Side-chain changes in a minibinder against nicotinamide-nucleotide amidase

A phenylalanine on a loop near the target's N terminus was the most distinctive residue of this site, with both helices of the starting 67-residue minibinder gathered around it. The target was nicotinamide-nucleotide amidase from Pseudomonadota, and the site ran from that loop across a helix to neighbouring strands. All structures and outcomes here are computed predictions, untested at the bench.

Target sequence: MNFKTLEDFATELGTCLQQKGWYLVTAESCTGGWVAQAVTAIAGSSGWFDRGFVTYSNAAKQALLGVSPETLAKYGAVNEQTVLEMVKGALARSQAQVGVAISGIAGPSGGSPDKPVGTVWIAYAFPNKCYAQHYHFNGDRQSVREQAVRMALQTLLQEL

Starting binder, the first lead: SIARLERQAVRVQERIERLNKRLLKAVRAARAGSKKGARRAERLNKKMNKAYEKFDRLLRAWEKAKQ

Backbone model:
Amino acid sequence: MNFKTLEDFATELGTCLQQKGWYLVTAESCTGGWVAQAVTAIAGSSGWFDRGFVTYSNAAKQALLGVSPETLAKYGAVNEQTVLEMVKGALARSQAQVGVAISGIAGPSGGSPDKPVGTVWIAYAFPNKCYAQHYHFNGDRQSVREQAVRMALQTLLQEL
Amino acid sequence: SIARLERQAVRVQERIERLNKRLLKAVRAARAGSKKGARRAERLNKKMNKAYEKFDRLLRAWEKAKQ
């Protein structure tokens, strides 16, 4: 048995979503659209992928996903409440039943003592549950982003 | 060899899948007020980070070997 690539995770995720008649929506900040790219690389993904939002600035999170100015002022872009609002906003603005939102500090700069470089929050939403989980990924900017994309796809698949 | 890298990557990926399941359980306990759950979630998160770092190195080596 071989290990699963991003393409393998995306293929399996699409099969599961199609069997349920569900669509996926993505809301991405530090990953820059990489989740959406990975899933749309699969032929036939229009049958289970609805849309992706790339909201790199706080203004974009507010304008496109309805993340509250108070949440961003109090907690910033990289925290539990912000990614929960991102995924809920994405779902509300889509036909999808499943959503994933990612916000984090890919580096090499932008970290702080309480949120060092590599800190990534991912929110997962399904018809009956919605939660966020944090991770700390080691490596350079590209490695942090790829690990976040892989974890997002893996966790979505595990939860279905 | 490519085959050895693939075997190692499979083992690490399977470990990551098991750790993620345990981490989710520990995080749920921590949110319900368990201090033991919070400590377990922190330990599991660290193990997950190391496992992902190893998987990333194996993936990069595998990609180079396929060239």

1. The first candidate changed Q to E at position 13 and R to E at position 28, both in helix 1, and predicted binding fell far below the start. Q13 had rested against target F3 and K4 and hydrogen bonded to the K4 backbone, while R28 had been near the like charge of target K129. The candidate could not be placed reliably on the target, so neither change could be singled out, and both were dropped.

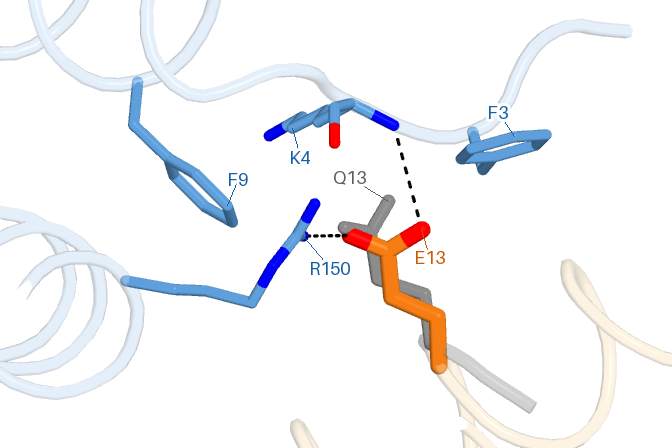
Q to E at position 13, with the old side chain gray, the new one orange, and target F3, K4, F9 and R150 blue. Dashes in these pictures mark polar contacts in a single prediction; the text follows the consensus of the predictions, so the two can differ.

2. The predicted effect of A to E at position 41, in helix 2, was much stronger binding. Alanine had made no steady contact, and glutamate only grazed target H134. A longer polar side chain may suit that exposed strand, but hydrogen bonds were both gained and lost elsewhere, and the contacts did not explain the size of the gain. This became the current lead.

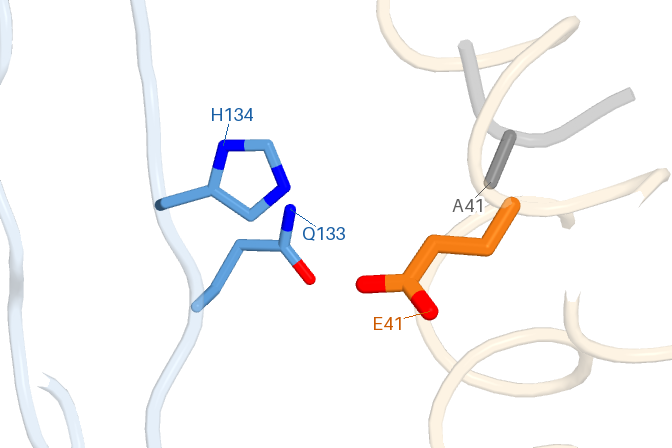
A to E at position 41, beside target Q133 and H134.

3. Changing L to E at position 59, in helix 2, was predicted to destabilize the complex severely. Like leucine, glutamate lay against target F3, and it added a salt bridge to target R150, but it also approached target E146. A carboxylate beside both an aromatic ring and another acid probably cost more than the bridge returned. L59 stayed.

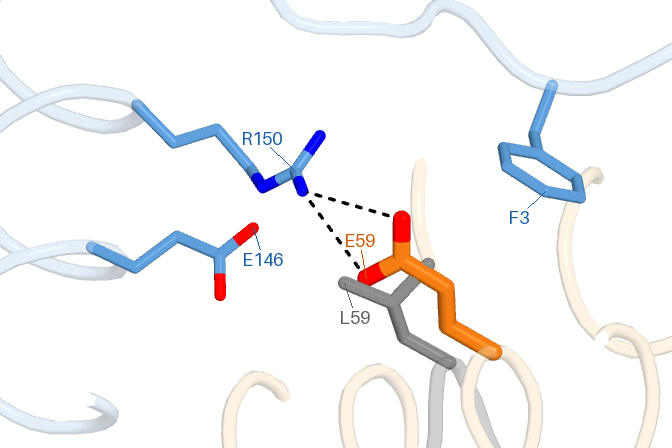
L to E at position 59, with target F3, E146 and R150.

4. For V to W at position 10 with V to G at position 27, both in helix 1, the computed result was a gain over the current lead. Tryptophan kept valine's contacts with target N2 and F3 and extended to M1. Position 27 went from brushing target A132 and Q133 to brushing only Q133, while binder L23 gained contact with target Y135 and binder L24 with target Q133. Either wider coverage of the loop or a closer fit at the strands could have helped, and both changes were carried forward.

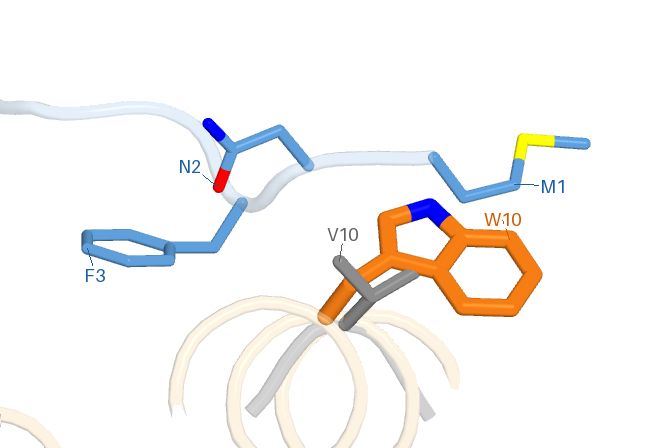
V to W at position 10, with target M1, N2 and F3.

5. With I to R at position 16, in helix 1, binding was expected to be neither stronger nor weaker. Isoleucine had only skimmed target M151 and Q154, and arginine did the same while also grazing R150, which suggested a peripheral position. The lead kept I16.

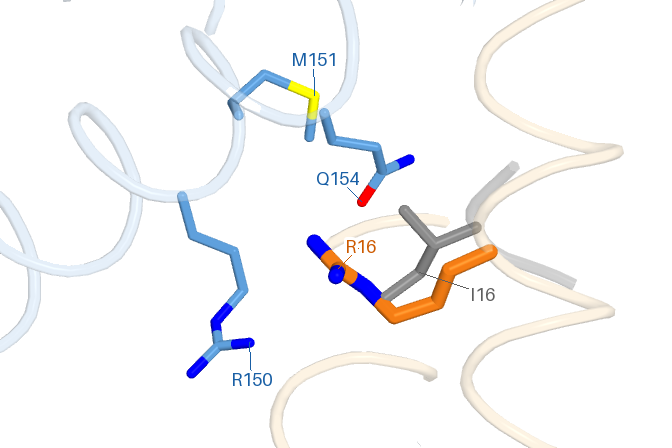
I to R at position 16, near target R150, M151 and Q154.

6. Changing A to L at position 9, in helix 1, left the modelled stability of the complex about the same. Both side chains sat against target F3, and the extra bulk found no new partner. A9 was retained.

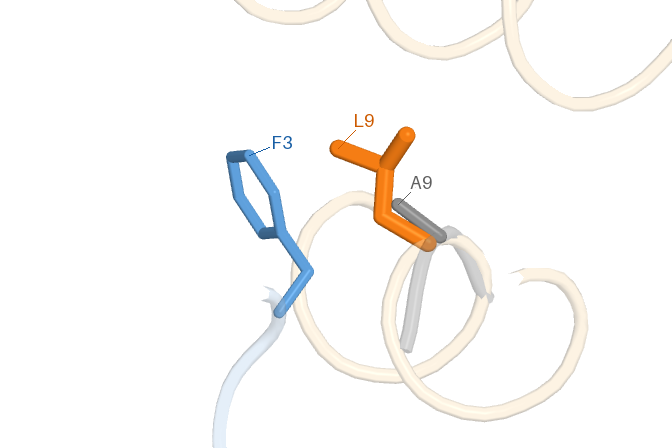
A to L at position 9, next to target F3.

7. Pairing E to N at position 41 with F to W at position 55, both in helix 2, gave a large loss in predicted binding. In the current lead, E41 hydrogen bonded to target Q133 and H134, whereas the shorter asparagine held only Q133. Tryptophan kept phenylalanine's contact with target F3 but lost R150, and binder W10 and Q13 both came away from F3. The larger ring may have crowded the loop, though its effect could not be separated from that of N41. Neither was kept.

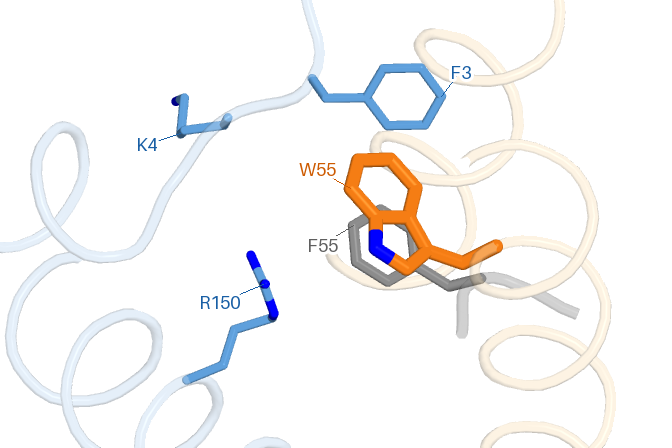
F to W at position 55, with target F3, K4 and R150.

8. Combining N to D at position 20, in helix 1, with L to P at position 59, in helix 2, was predicted to give far weaker binding. N20 had hydrogen bonded to target T155 and Q158, and L59 had leaned on target F3. No dependable bound arrangement emerged. Aspartate lacks asparagine's side-chain hydrogen bond donor and proline tends to break helices, so either could have been responsible. Both were discarded.

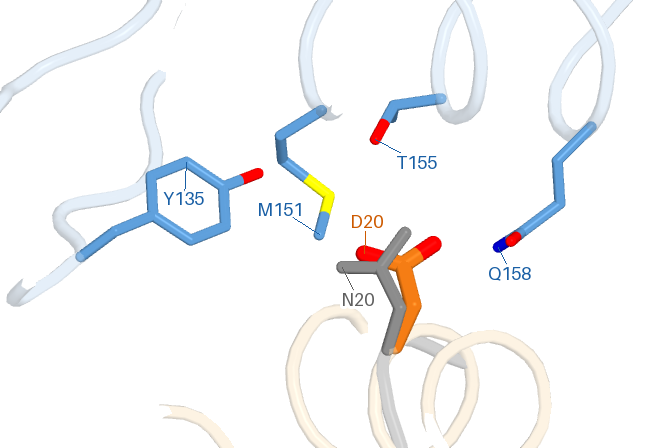
N to D at position 20, overlaid on the earlier design's pose, with target Y135, M151, T155 and Q158.

9. Changing R to S at position 7, in helix 1, and N to Q at position 45, in helix 2, made little difference to computed stability. Position 7 only brushed target M1 either way. Glutamine kept asparagine's hydrogen bond to the backbone of target H134, added one to its side chain, and lay against H134 and H136. The extra contacts brought no evident benefit, and the lead stood.

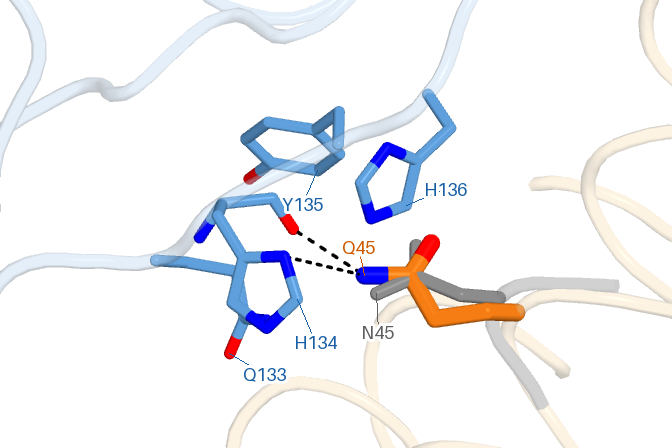
N to Q at position 45, along target Q133, H134, Y135 and H136.

10. For E to A at position 6, in helix 1, with N to S at position 45, predicted binding was on a par with the current lead. Position 6 traded contact with target N2 for F3, and serine gave up the bond to the backbone of target H134. That bond appeared dispensable, unless the alanine compensated. Neither change was adopted.

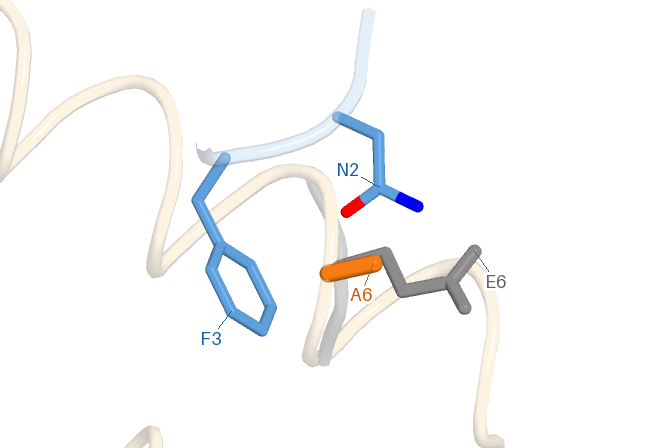
E to A at position 6, with target N2 and F3.

11. With W to N at position 10 and E to Y at position 17, both in helix 1, binding was expected to hold steady. Asparagine lost target M1 but still touched N2 and F3 and hydrogen bonded to the F3 backbone. Tyrosine settled against target Q158, which glutamate had scarcely reached. These additions may have offset the loss of the large ring, and the lead was unchanged.

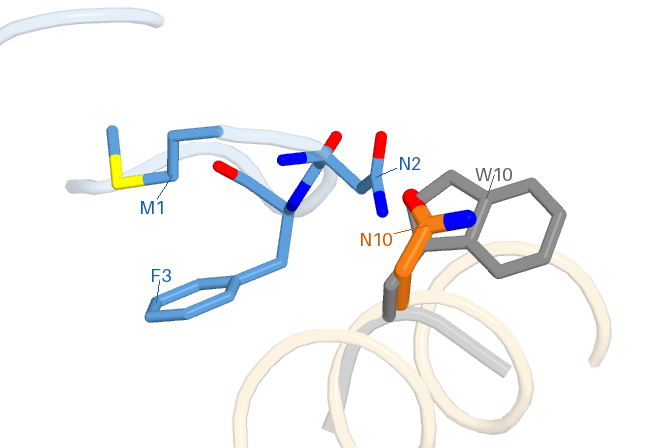
W to N at position 10, beside target M1, N2 and F3.

12. Changing E to L at position 6 and N to H at position 45 was predicted to destabilize the complex. Position 6 again moved from target N2 to F3, while histidine kept the backbone bond to target H134 and rested on H134 and H136. Similar contacts had been tolerated in candidates 9 and 10, so the cost may have arisen elsewhere: binder E41, N49 and Y52 lost interactions with target H134, N138 and F137, respectively. The pair was dropped.

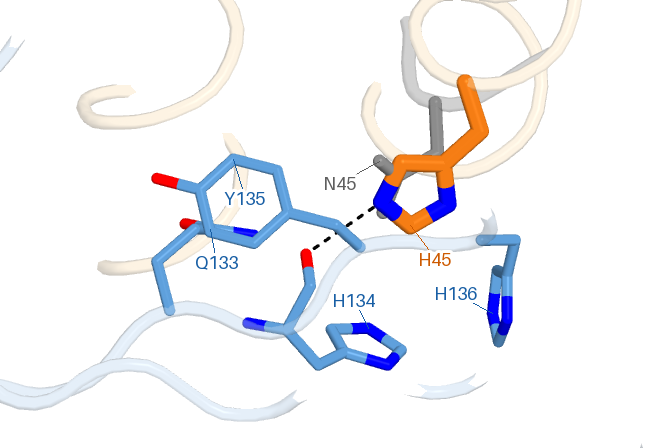
N to H at position 45, with target Q133, H134, Y135 and H136.

13. For L to R at position 59, the computed result was parity with the current lead. Arginine preserved the contact with target F3 and formed a salt bridge to E146, though near the like charge of R150. Its long aliphatic stem may have stood in for leucine better than the shorter glutamate had. L59 remained.

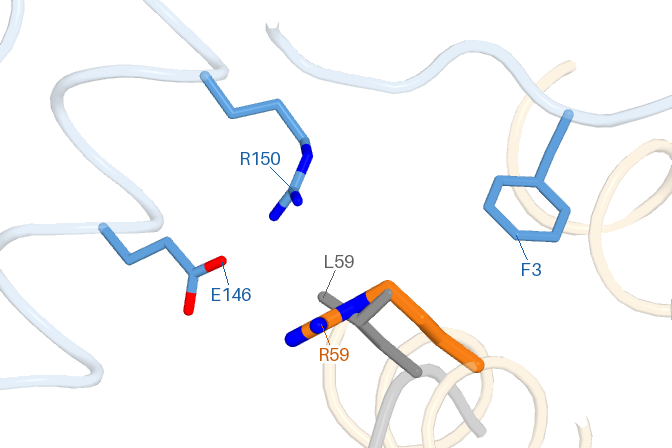
L to R at position 59, among target F3, E146 and R150.

14. The computed effect of N to A at position 49 with Y to M at position 52, both in helix 2, was stronger binding. N49 had hydrogen bonded to target N138 and the H136 backbone, whereas alanine simply sat against H136. Methionine kept tyrosine's contacts with target F137, Q147 and M151. Smaller side chains may have let the helix seat better, since binder N45 and D56 gained hydrogen bonds to target H134 and S143, respectively. Neither change was tried alone, and both entered the lead.

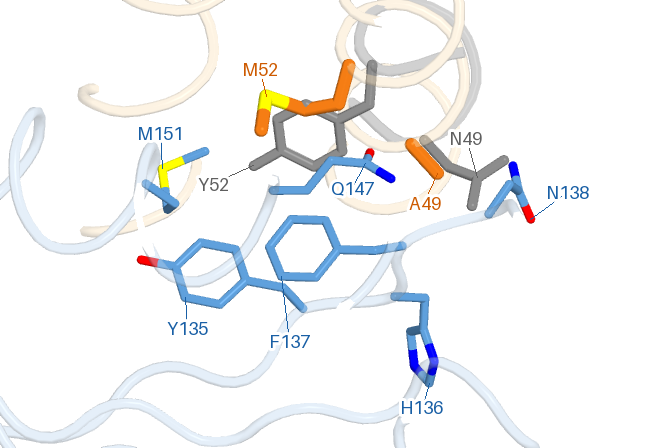
Y to M at position 52 and N to A at position 49, with target H136, F137, N138, Q147 and M151.

15. Changing W to Y at position 10, in helix 1, and E to Y at position 53, in helix 2, left the modelled complex about as stable as before. Y10 covered target N2 and F3, as tryptophan did in this lead, and also reached M1. Y53 stayed against target N138, exchanging a hydrogen bond there for contact with G139. The trades seemed to balance, and neither was kept.

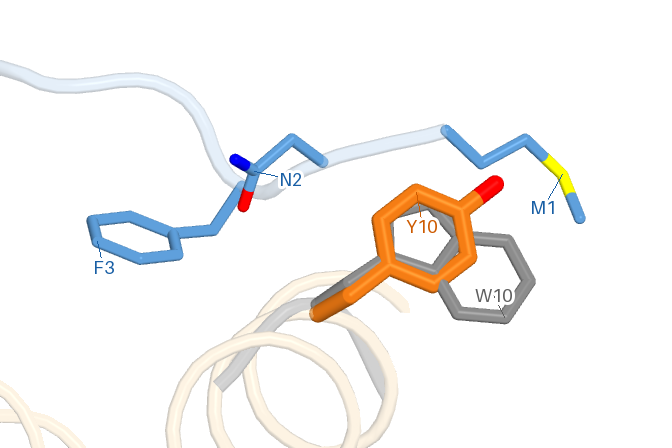
W to Y at position 10, with target M1, N2 and F3.

16. For E to L at position 17 with L to E at position 24, both in helix 1, predicted binding roughly matched the current lead. L17 turned glancing contacts into packing against target Q154 and a backbone hydrogen bond to Q158. Position 24 exchanged packing against target Q133 and E159 for Y131 and a salt bridge to K129, but repulsion from E159 may have cancelled any benefit. The lead stood.

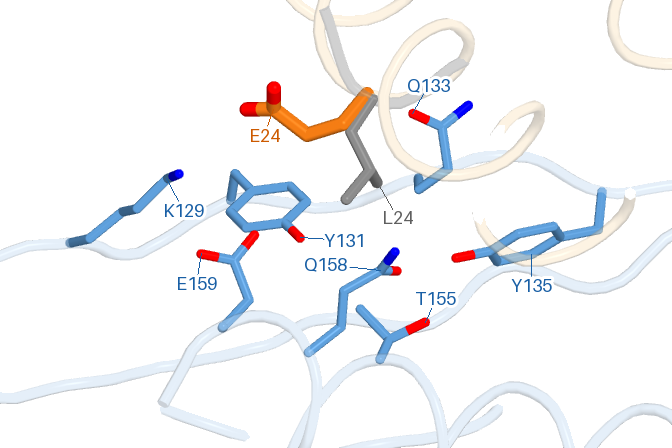
L to E at position 24, with target K129, Y131, Q133 and E159.

17. With M to L at position 48, in helix 2, binding was expected to be essentially unchanged. Both side chains lay against target M151, and leucine also met Y135, so either hydrophobic residue seemed adequate. M48 stayed.

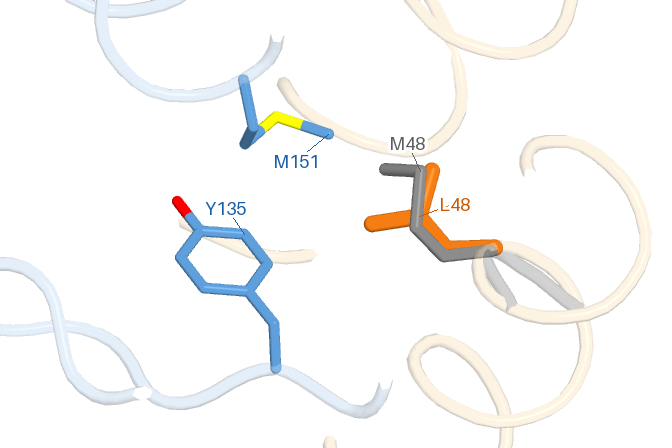
M to L at position 48, beside target Y135 and M151.

The best design overall was candidate 14, with a confidently modelled interface and predicted binding far better than the start. It carried V to W at position 10, V to G at position 27, A to E at position 41, N to A at position 49 and Y to M at position 52.

Final binder: SIARLERQAWRVQERIERLNKRLLKAGRAARAGSKKGARREERLNKKMAKAMEKFDRLLRAWEKAKQ

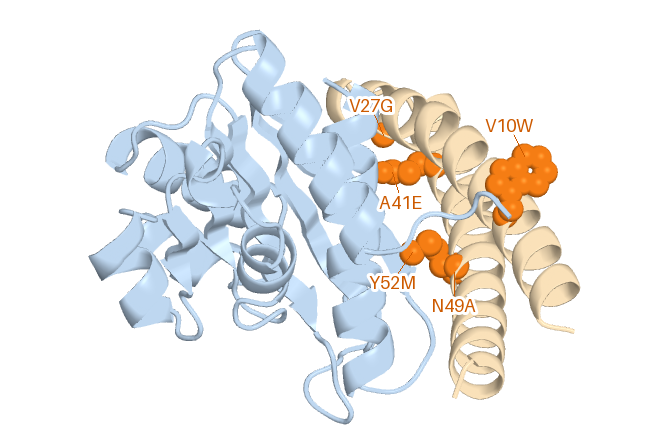
The whole final complex, with the target pale blue, the binder pale orange, and side chains that differ from the start as orange spheres.

The predictions favored a mostly nonpolar cradle for target F3, formed by binder A9, W10, F55, L59 and W62, with Q13 bonding to the backbone of target K4. In the middle, they favored flexible hydrophobic side chains at binder positions 48 and 52 against target M151, alongside a small residue at 49, while binder N20 supplied an amide for target T155 and Q158. At the strands, glutamate at binder position 41, facing target Q133 and H134, had the clearest individual support, with binder L23, L24 and R31 covering the adjacent surface. Binder positions 9, 10, 16 and 17 tolerated some variety.

The clearest thing to avoid was glutamate at binder position 59, beside target F3 and E146. The predictions also disfavored E13 with E28, D20 with P59, N41 with W55 and, less sharply, L6 with H45, although these binder changes were judged only in pairs. New salt bridges brought no predicted gain where the changed side chain also sat beside a like charge on the target.